Target, a PPC domain-containing protein from Synergistota: MSAERVSSAPGTISATVLGRIAPGEDLFAAVREICTRHGIRSGHIATMIGSLRSADVVCVTPDPETPGRAVYLEPLRMEGCIELITVAGIIGEDDRGELSVHLHGVLAGSDMKPVAGHLADRGENRVLATAEVVINGFSGAEFVRSFDEETGFVLFKVRPAGP

Starting design, a helical minibinder of 74 residues: VSAYAEYARRYKPLMRRVGERALEKGLSESEAYSLFSELARERGVPDYELLFSYVLRYIRRGEKAFDDAMKKYQ

Backbone model:
Amino acid sequence: MSAERVSSAPGTISATVLGRIAPGEDLFAAVREICTRHGIRSGHIATMIGSLRSADVVCVTPDPETPGRAVYLEPLRMEGCIELITVAGIIGEDDRGELSVHLHGVLAGSDMKPVAGHLADRGENRVLATAEVVINGFSGAEFVRSFDEETGFVLFKVRPAGP
Amino acid sequence: VSAYAEYARRYKPLMRRVGERALEKGLSESEAYSLFSELARERGVPDYELLFSYVLRYIRRGEKAFDDAMKKYQ
């Protein structure tokens, strides 16, 4: 029997937290602070909208040297007045028990052209006026961040959480 | 010089050191990541997961391939 290619674990929403992120605050730091304050160790960004003064966006491209794998492109730095149209996010713990936050966003600068991708966690996704966020925490199942040899990425795995 | 080039250049010695250690000690890729992440956290390297692909290049393809990939951040 080959390894499981699509893994899942059933869970329930154990908490819903509403948050507001003030001007100048970094999105990743703010999400970690909210999660720590409210005991969320596994969860997702149900919604996040707002405006940013800066963003760090990255995408993947096929790795020409390793068939079937990808590498990250250099981040696209955005500055100015940026609409934060949506964020999808996954929250879990890494193999040392620290929070790991993975955010993808759709953003538009003053040219009104959407840019979408992975947000780089380098402290440079900063709120202009506000960002409102809803975070759901999970019980019964969890996301764990670890290195994956098949893909060559650090990514989330899913497992049942203990009773 | 872009902000990313400066970031990559700044941490090239760390990436090289981990790649060298991994080959010297026969570390698996997962063990190499554990070492890299530990050292990167100690040094406050932001978003070090982005950099690990270069450490993997060193481990899989050797020092020359790593150096060639890093040349664009001169």

The site spans both strands and loops of the target. The strands supply hydrophobic side chains (V71, Y72, F147, V154) and charged ones (D56, R77, D94, R145). The loops are largely polar and include E65, R69, E74, R96, D121, R122 and E149. All structures and effects on binding described here are a model's predictions, plausible but not measured.

Each candidate is made from, and compared with, the best design so far, called the current lead.

## Candidate 1: D47Y

Binder D47, in the loop before helix 3, rests against target A120, D121 and R122 and hydrogen-bonds to the backbone of D121, partly through its own backbone. The replacement D47Y is predicted to be strongly deleterious. The model can no longer place the binder reliably, perhaps because a bulky ring cannot fit where the two backbones meet. The starting design remains the current lead.

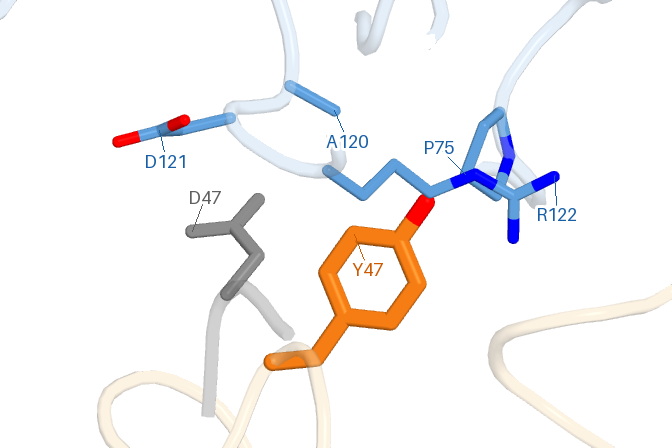
D47Y beside target A120, D121 and R122, with the old side chain gray, the new one orange and target residues blue. These views use one predicted model apiece and draw its polar contacts as dashes; the discussion ignores those that don't recur across predictions.

## Candidate 2: R57Y

On helix 3, binder R57 forms a salt bridge with target E65. The predicted effect of R57Y is neutral, and it is not kept. Tyrosine finds no steady partner, which suggests that this salt bridge contributes little by itself.

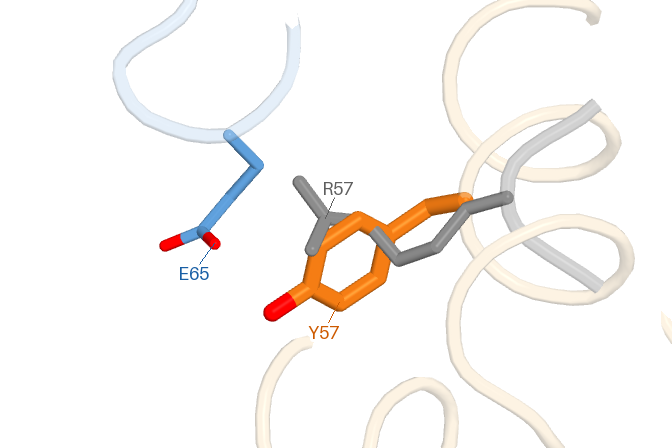
R57Y shown with target E65.

## Candidate 3: R60Y

Binder R60, also on helix 3, sits near the like charge of target R69. R60Y is predicted to be deleterious and is dropped. The binding position becomes uncertain even though the charge clash is removed. The contacts do not explain this, although the rigid ring may fit poorly.

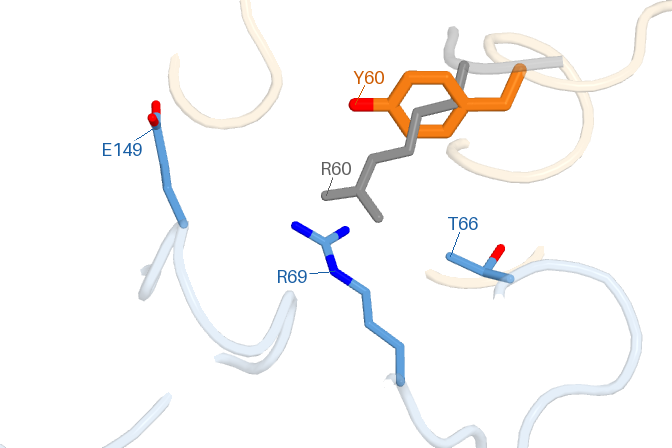
R60Y near target T66, R69 and E149.

## Candidate 4: L56I

L56I alters a helix 3 residue that lies against target F147 and G152. This replacement is predicted to be neutral, so leucine stays. Isoleucine touches the same residues, and either hydrophobic shape seems to serve.

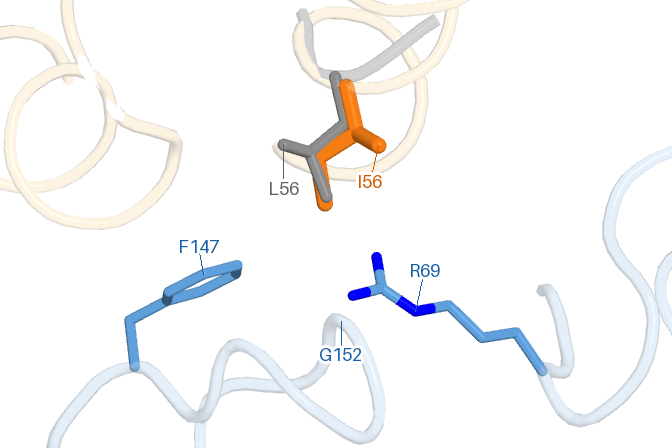
L56I with target R69, F147 and G152.

## Candidate 5: Y33I, E38W, D47K, E49F

On binder helix 2, Y33 covers target F147 and V154, while E38 grazes R96. Binder D47 holds the target loop at D121, and E49 on helix 3 pairs with R145 and touches V154. Together, Y33I, E38W, D47K and E49F have a strongly negative predicted effect and are discarded. No dependable binding arrangement emerges. Losing an aromatic contact, removing a salt bridge and putting lysine near target R122 could each contribute.

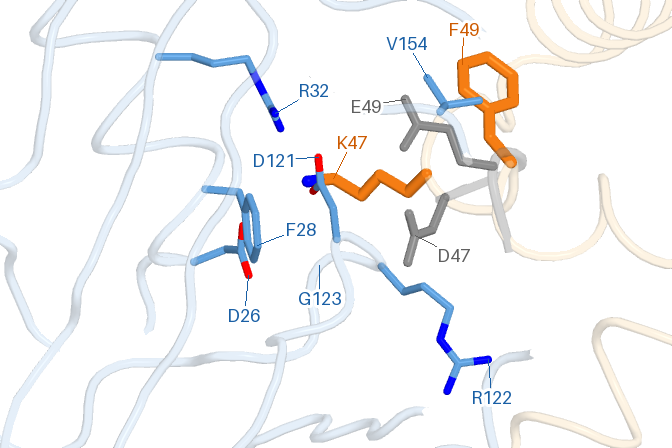
D47K and E49F, laid onto the earlier design's pose, with target residues including D121, R122 and V154.

## Candidate 6: A3R, E6R, D47N, S53N

Binder A3 and E6 on helix 1 and S53 on helix 3 have no steady target contacts, whereas D47 grips the target loop at D121. The combination of A3R, E6R, D47N and S53N is predicted to be deleterious, and the current lead stands. The model is unsure where this variant sits. Added positive charge may suit an arginine-rich site poorly, but no single replacement can be blamed.

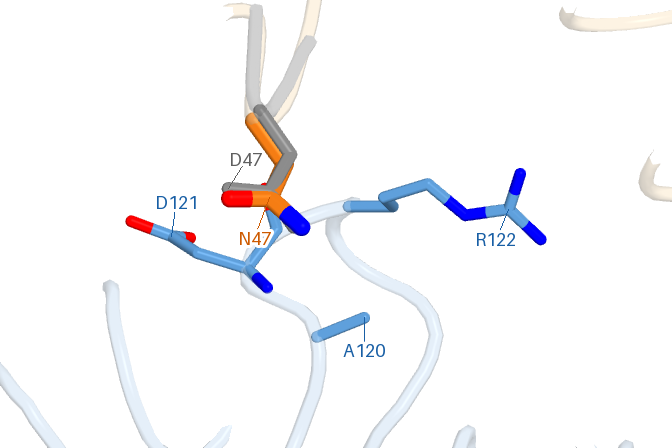
D47N beside target A120, D121 and R122.

## Candidate 7: A3E

A3E changes only binder A3, which makes no lasting contact from helix 1. The predicted effect is positive, and this candidate becomes the current lead. E3 lies along target R77 and forms salt bridges with R77 and R122. Their attraction probably outweighs repulsion from the nearby target D56.

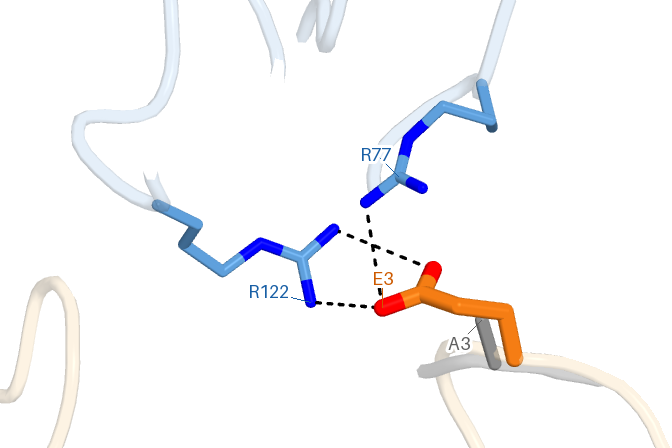
A3E with target R77 and R122.

## Candidate 8: S37T

From helix 2, binder S37 hydrogen-bonds to target R96. S37T is predicted to be deleterious, so serine is retained. Threonine only brushes R96. It still has a hydroxyl, but its extra methyl group may prevent the orientation that the hydrogen bond needs.

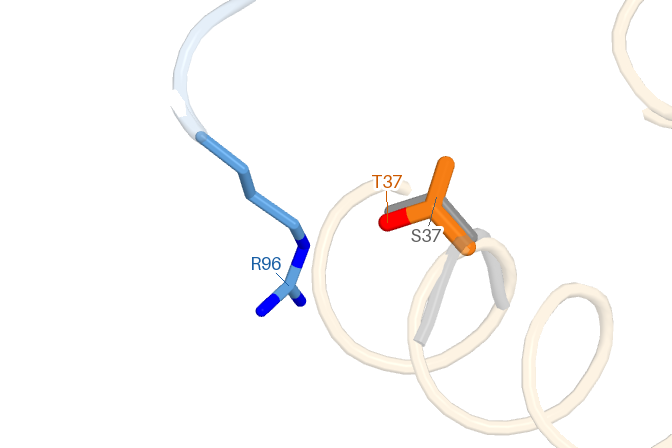
S37T next to target R96.

## Candidate 9: S53Q

Binder S53, on helix 3, has no consistent target partner. The replacement S53Q is predicted to be beneficial and joins E3 in the current lead. Glutamine hydrogen-bonds to the backbone of target Y72, probably because it spans a gap that serine cannot. Elsewhere, binder Y73 gains contact and a hydrogen bond with target E74, while binder R41 stops leaning on target R96.

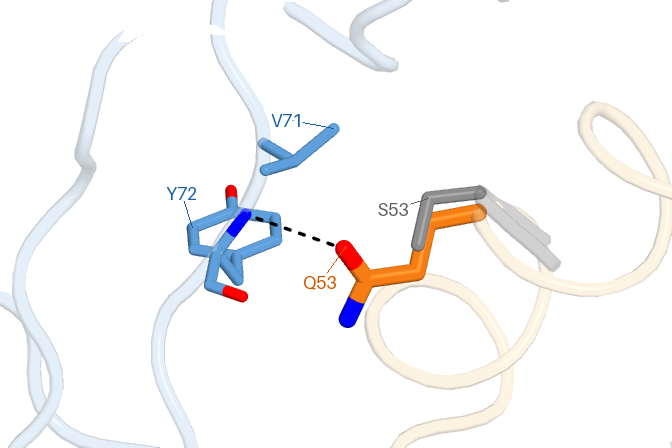
S53Q with target V71 and Y72.

## Candidate 10: R61H

Binder R61, late in helix 3, rests on target E65 and forms a salt bridge with it. For R61H the prediction is neutral, leaving the current lead unchanged. Histidine still touches E65 and hydrogen-bonds to target T66, which may compensate for the lost bridge.

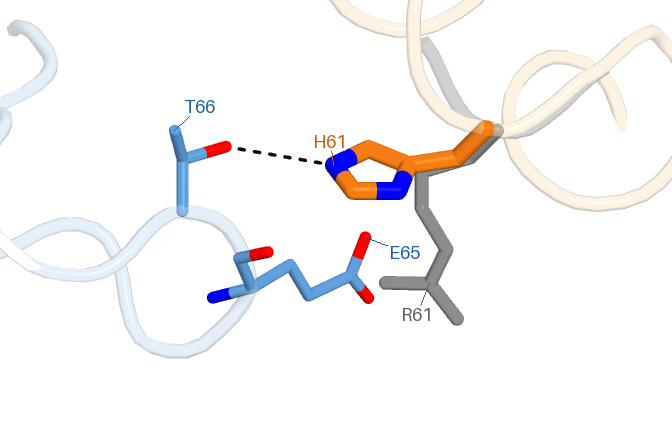
R61H beside target E65 and T66.

## Candidate 11: R61D

R61D reverses the charge of the same arginine, a partner of target E65. Its predicted effect is negative, and it is set aside. D61 pairs with target R69, and binder R57 switches from target E65 to D63. Binder R41 regains its contact with target R96, but E3 and D47 no longer lie against target R77 and A120, respectively. Unlike histidine, an acid may be repelled by E65 and shift the binder.

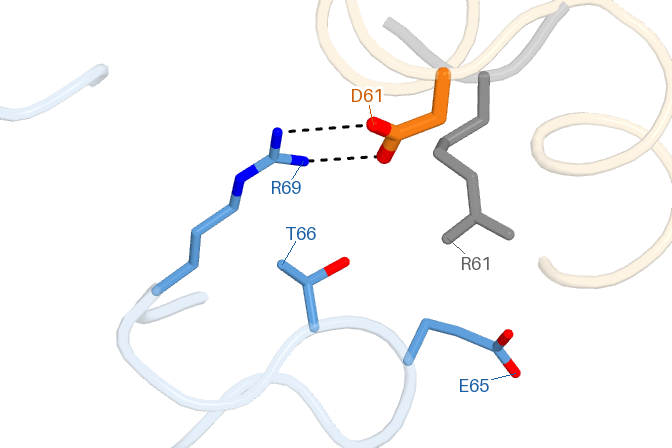
R61D with target E65, T66 and R69.

## Candidate 12: E3A, Y4I, S34M, E49Q

Binder E3 pairs with target R77 and R122, and Y4 lies against E74 and P75. Binder S34 makes a backbone hydrogen bond with target R96, while E49 pairs with R145 and touches V154. Combining E3A, Y4I, S34M and E49Q is predicted to be strongly deleterious, and none is kept. The binder's placement becomes unreliable. Undoing the favorable A3E replacement probably contributes, but the shares of the others are unknown.

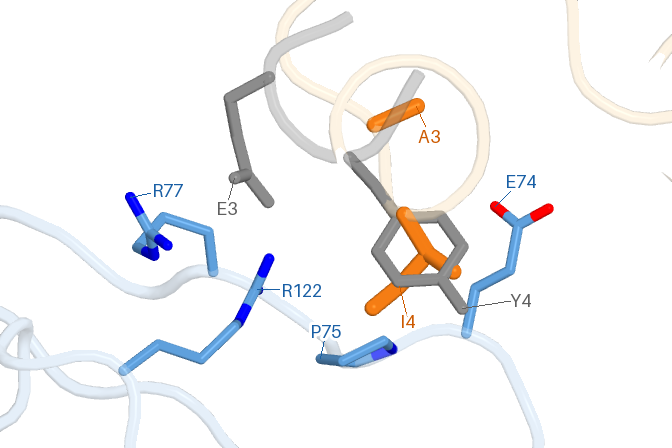
Y4I and E3A, laid onto the earlier design's pose, with target E74, P75, R77 and R122.

## Candidate 13: S30T, R43L, R57K, R60I

On binder helix 2, S30 touches and hydrogen-bonds to target E149, while R43 has no steady contact. Binder R57 pairs with target E65, and R60 presses against the like-charged R69. The set S30T, R43L, R57K and R60I is predicted to be beneficial, and all four pass into the current lead.

T30 and K57 preserve the earlier interactions, L43 remains without a partner, and I60 lightly touches target T66 and R69. Binder Q53 gains contact with target V71 and R41 with R96, while R61 loses its salt bridge to E65. Relieving repulsion at position 60 without tyrosine's bulk may help, but no replacement here is tested alone.

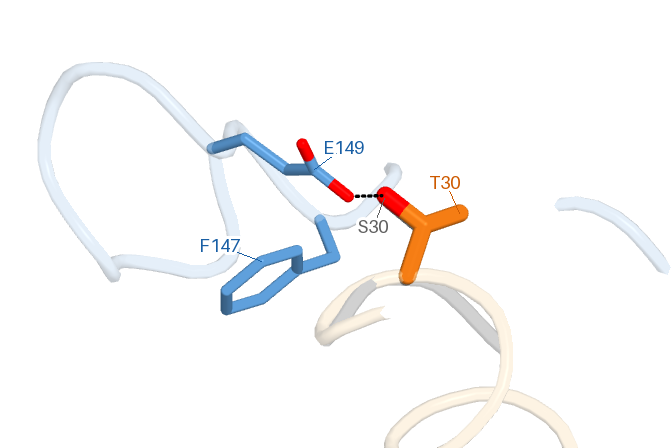
S30T with target F147 and E149.

## Candidate 14: E38D

E38D shortens a helix 2 side chain that just reaches target R96. The predicted effect is neutral, and glutamate stays. D38 does form a salt bridge with R96, but such a pair may gain little over interacting with water.

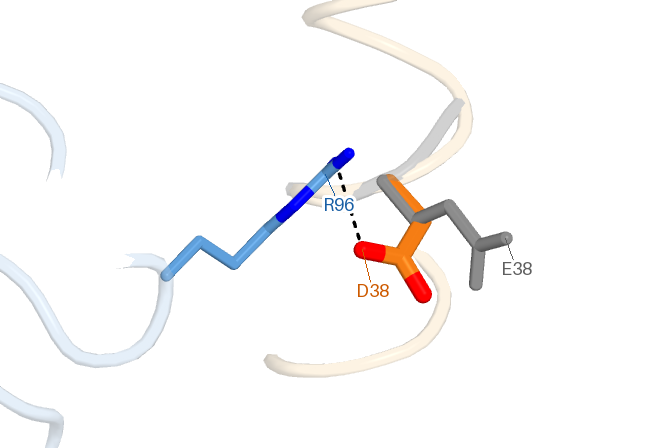
E38D next to target R96.

## Candidate 15: E3R, R41Y, D47A, L56K

Binder E3 pairs with target R77 and R122, and R41 on helix 2 pairs with D94 while touching R96. Binder D47 holds the target loop at D121, and L56 covers F147 and G152. E3R, R41Y, D47A and L56K are jointly predicted to be strongly deleterious and are not carried forward.

R3 pairs with target E124 but faces the positive R77. Y41 trades the D94 bridge for a hydrogen bond to target E98. A47 keeps only the backbone-to-backbone hydrogen bond with D121, though it still touches D121 and R122. K56 leaves F147, bonds to the G152 backbone and approaches the positive R69. Binder contacts with target E149 and R145 also thin out. Charge clashes and lost hydrophobic contact are plausible causes that cannot be separated.

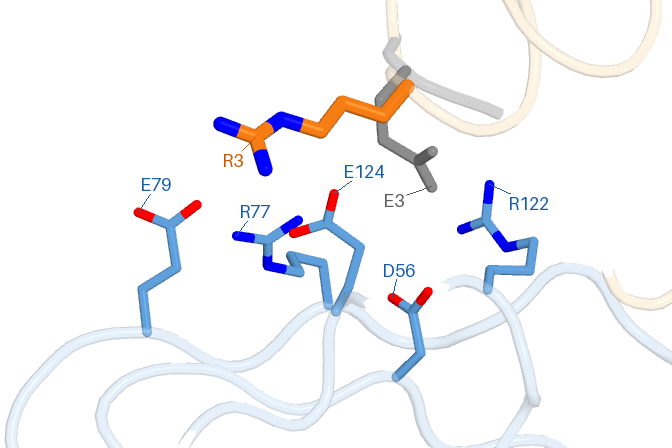
E3R among target D56, R77, R122 and E124.

## Candidate 16: E29A

Binder E29, on helix 2, forms a salt bridge with target R69 and lies against F147 and E149. E29A has a negative predicted effect and is not adopted. Alanine retains only the F147 contact, while binder E49 and Q53 lose close packing with target R145 and V71, respectively. Glutamate's reach and charge probably help seat the binder.

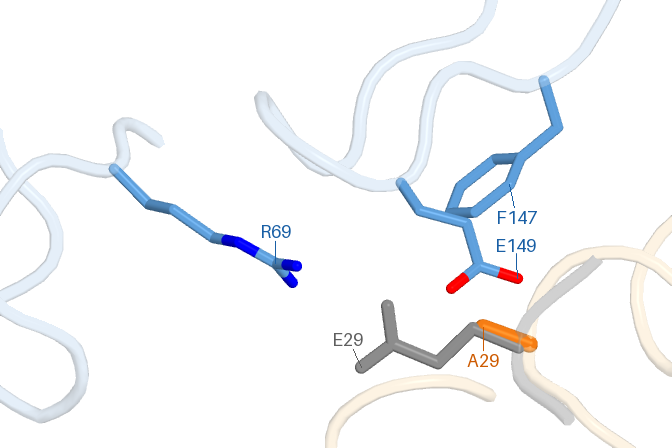
E29A with target R69, F147 and E149.

## What this target wants from a binder

The best design overall is candidate 13: VSEYAEYARRYKPLMRRVGERALEKGLSETEAYSLFSELARELGVPDYELLFQYVLKYIIRGEKAFDDAMKKYQ

It carries A3E, S30T, R43L, S53Q, R57K and R60I. It is predicted to be far better than the starting design, with a confidently modelled interface.

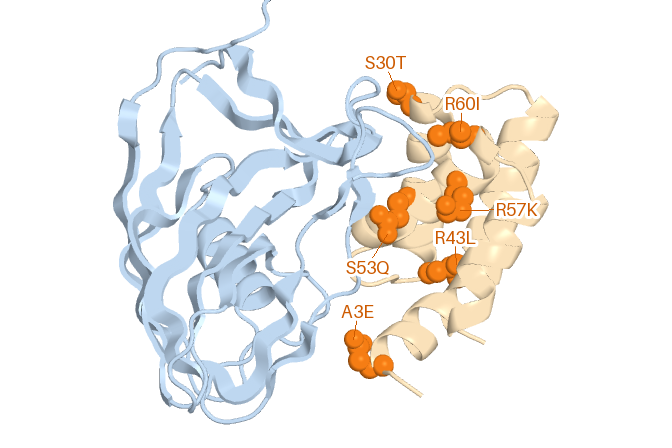
The final complex, with the target pale blue, the binder pale orange and side chains that differ from the start as orange spheres.

The predictions favor acidic binder residues facing the target's arginines: E3 for R77 and R122, E29 for R69 and, with less direct evidence, E49 for R145. They also favor polar side chains of the right size, namely aspartate at 47 against the D121 loop, glutamine at 53 to reach the Y72 backbone, and serine at 37 for R96.

In the model, binder Y33, F52 and L56 cover the hydrophobic patch around target F147, while Y4 and L50 meet P75. Position 56 accepts leucine or isoleucine, and serine or threonine at 30 bonds to target E149. The salt bridges from positions 57 and 61 to target E65 each appear dispensable.

The predictions argue against tyrosine at 47 or 60, threonine at 37, aspartate at 61 and alanine at 29. Arginine at 3 and lysine at 47 or 56 also look unfavorable, though these appear only alongside other replacements.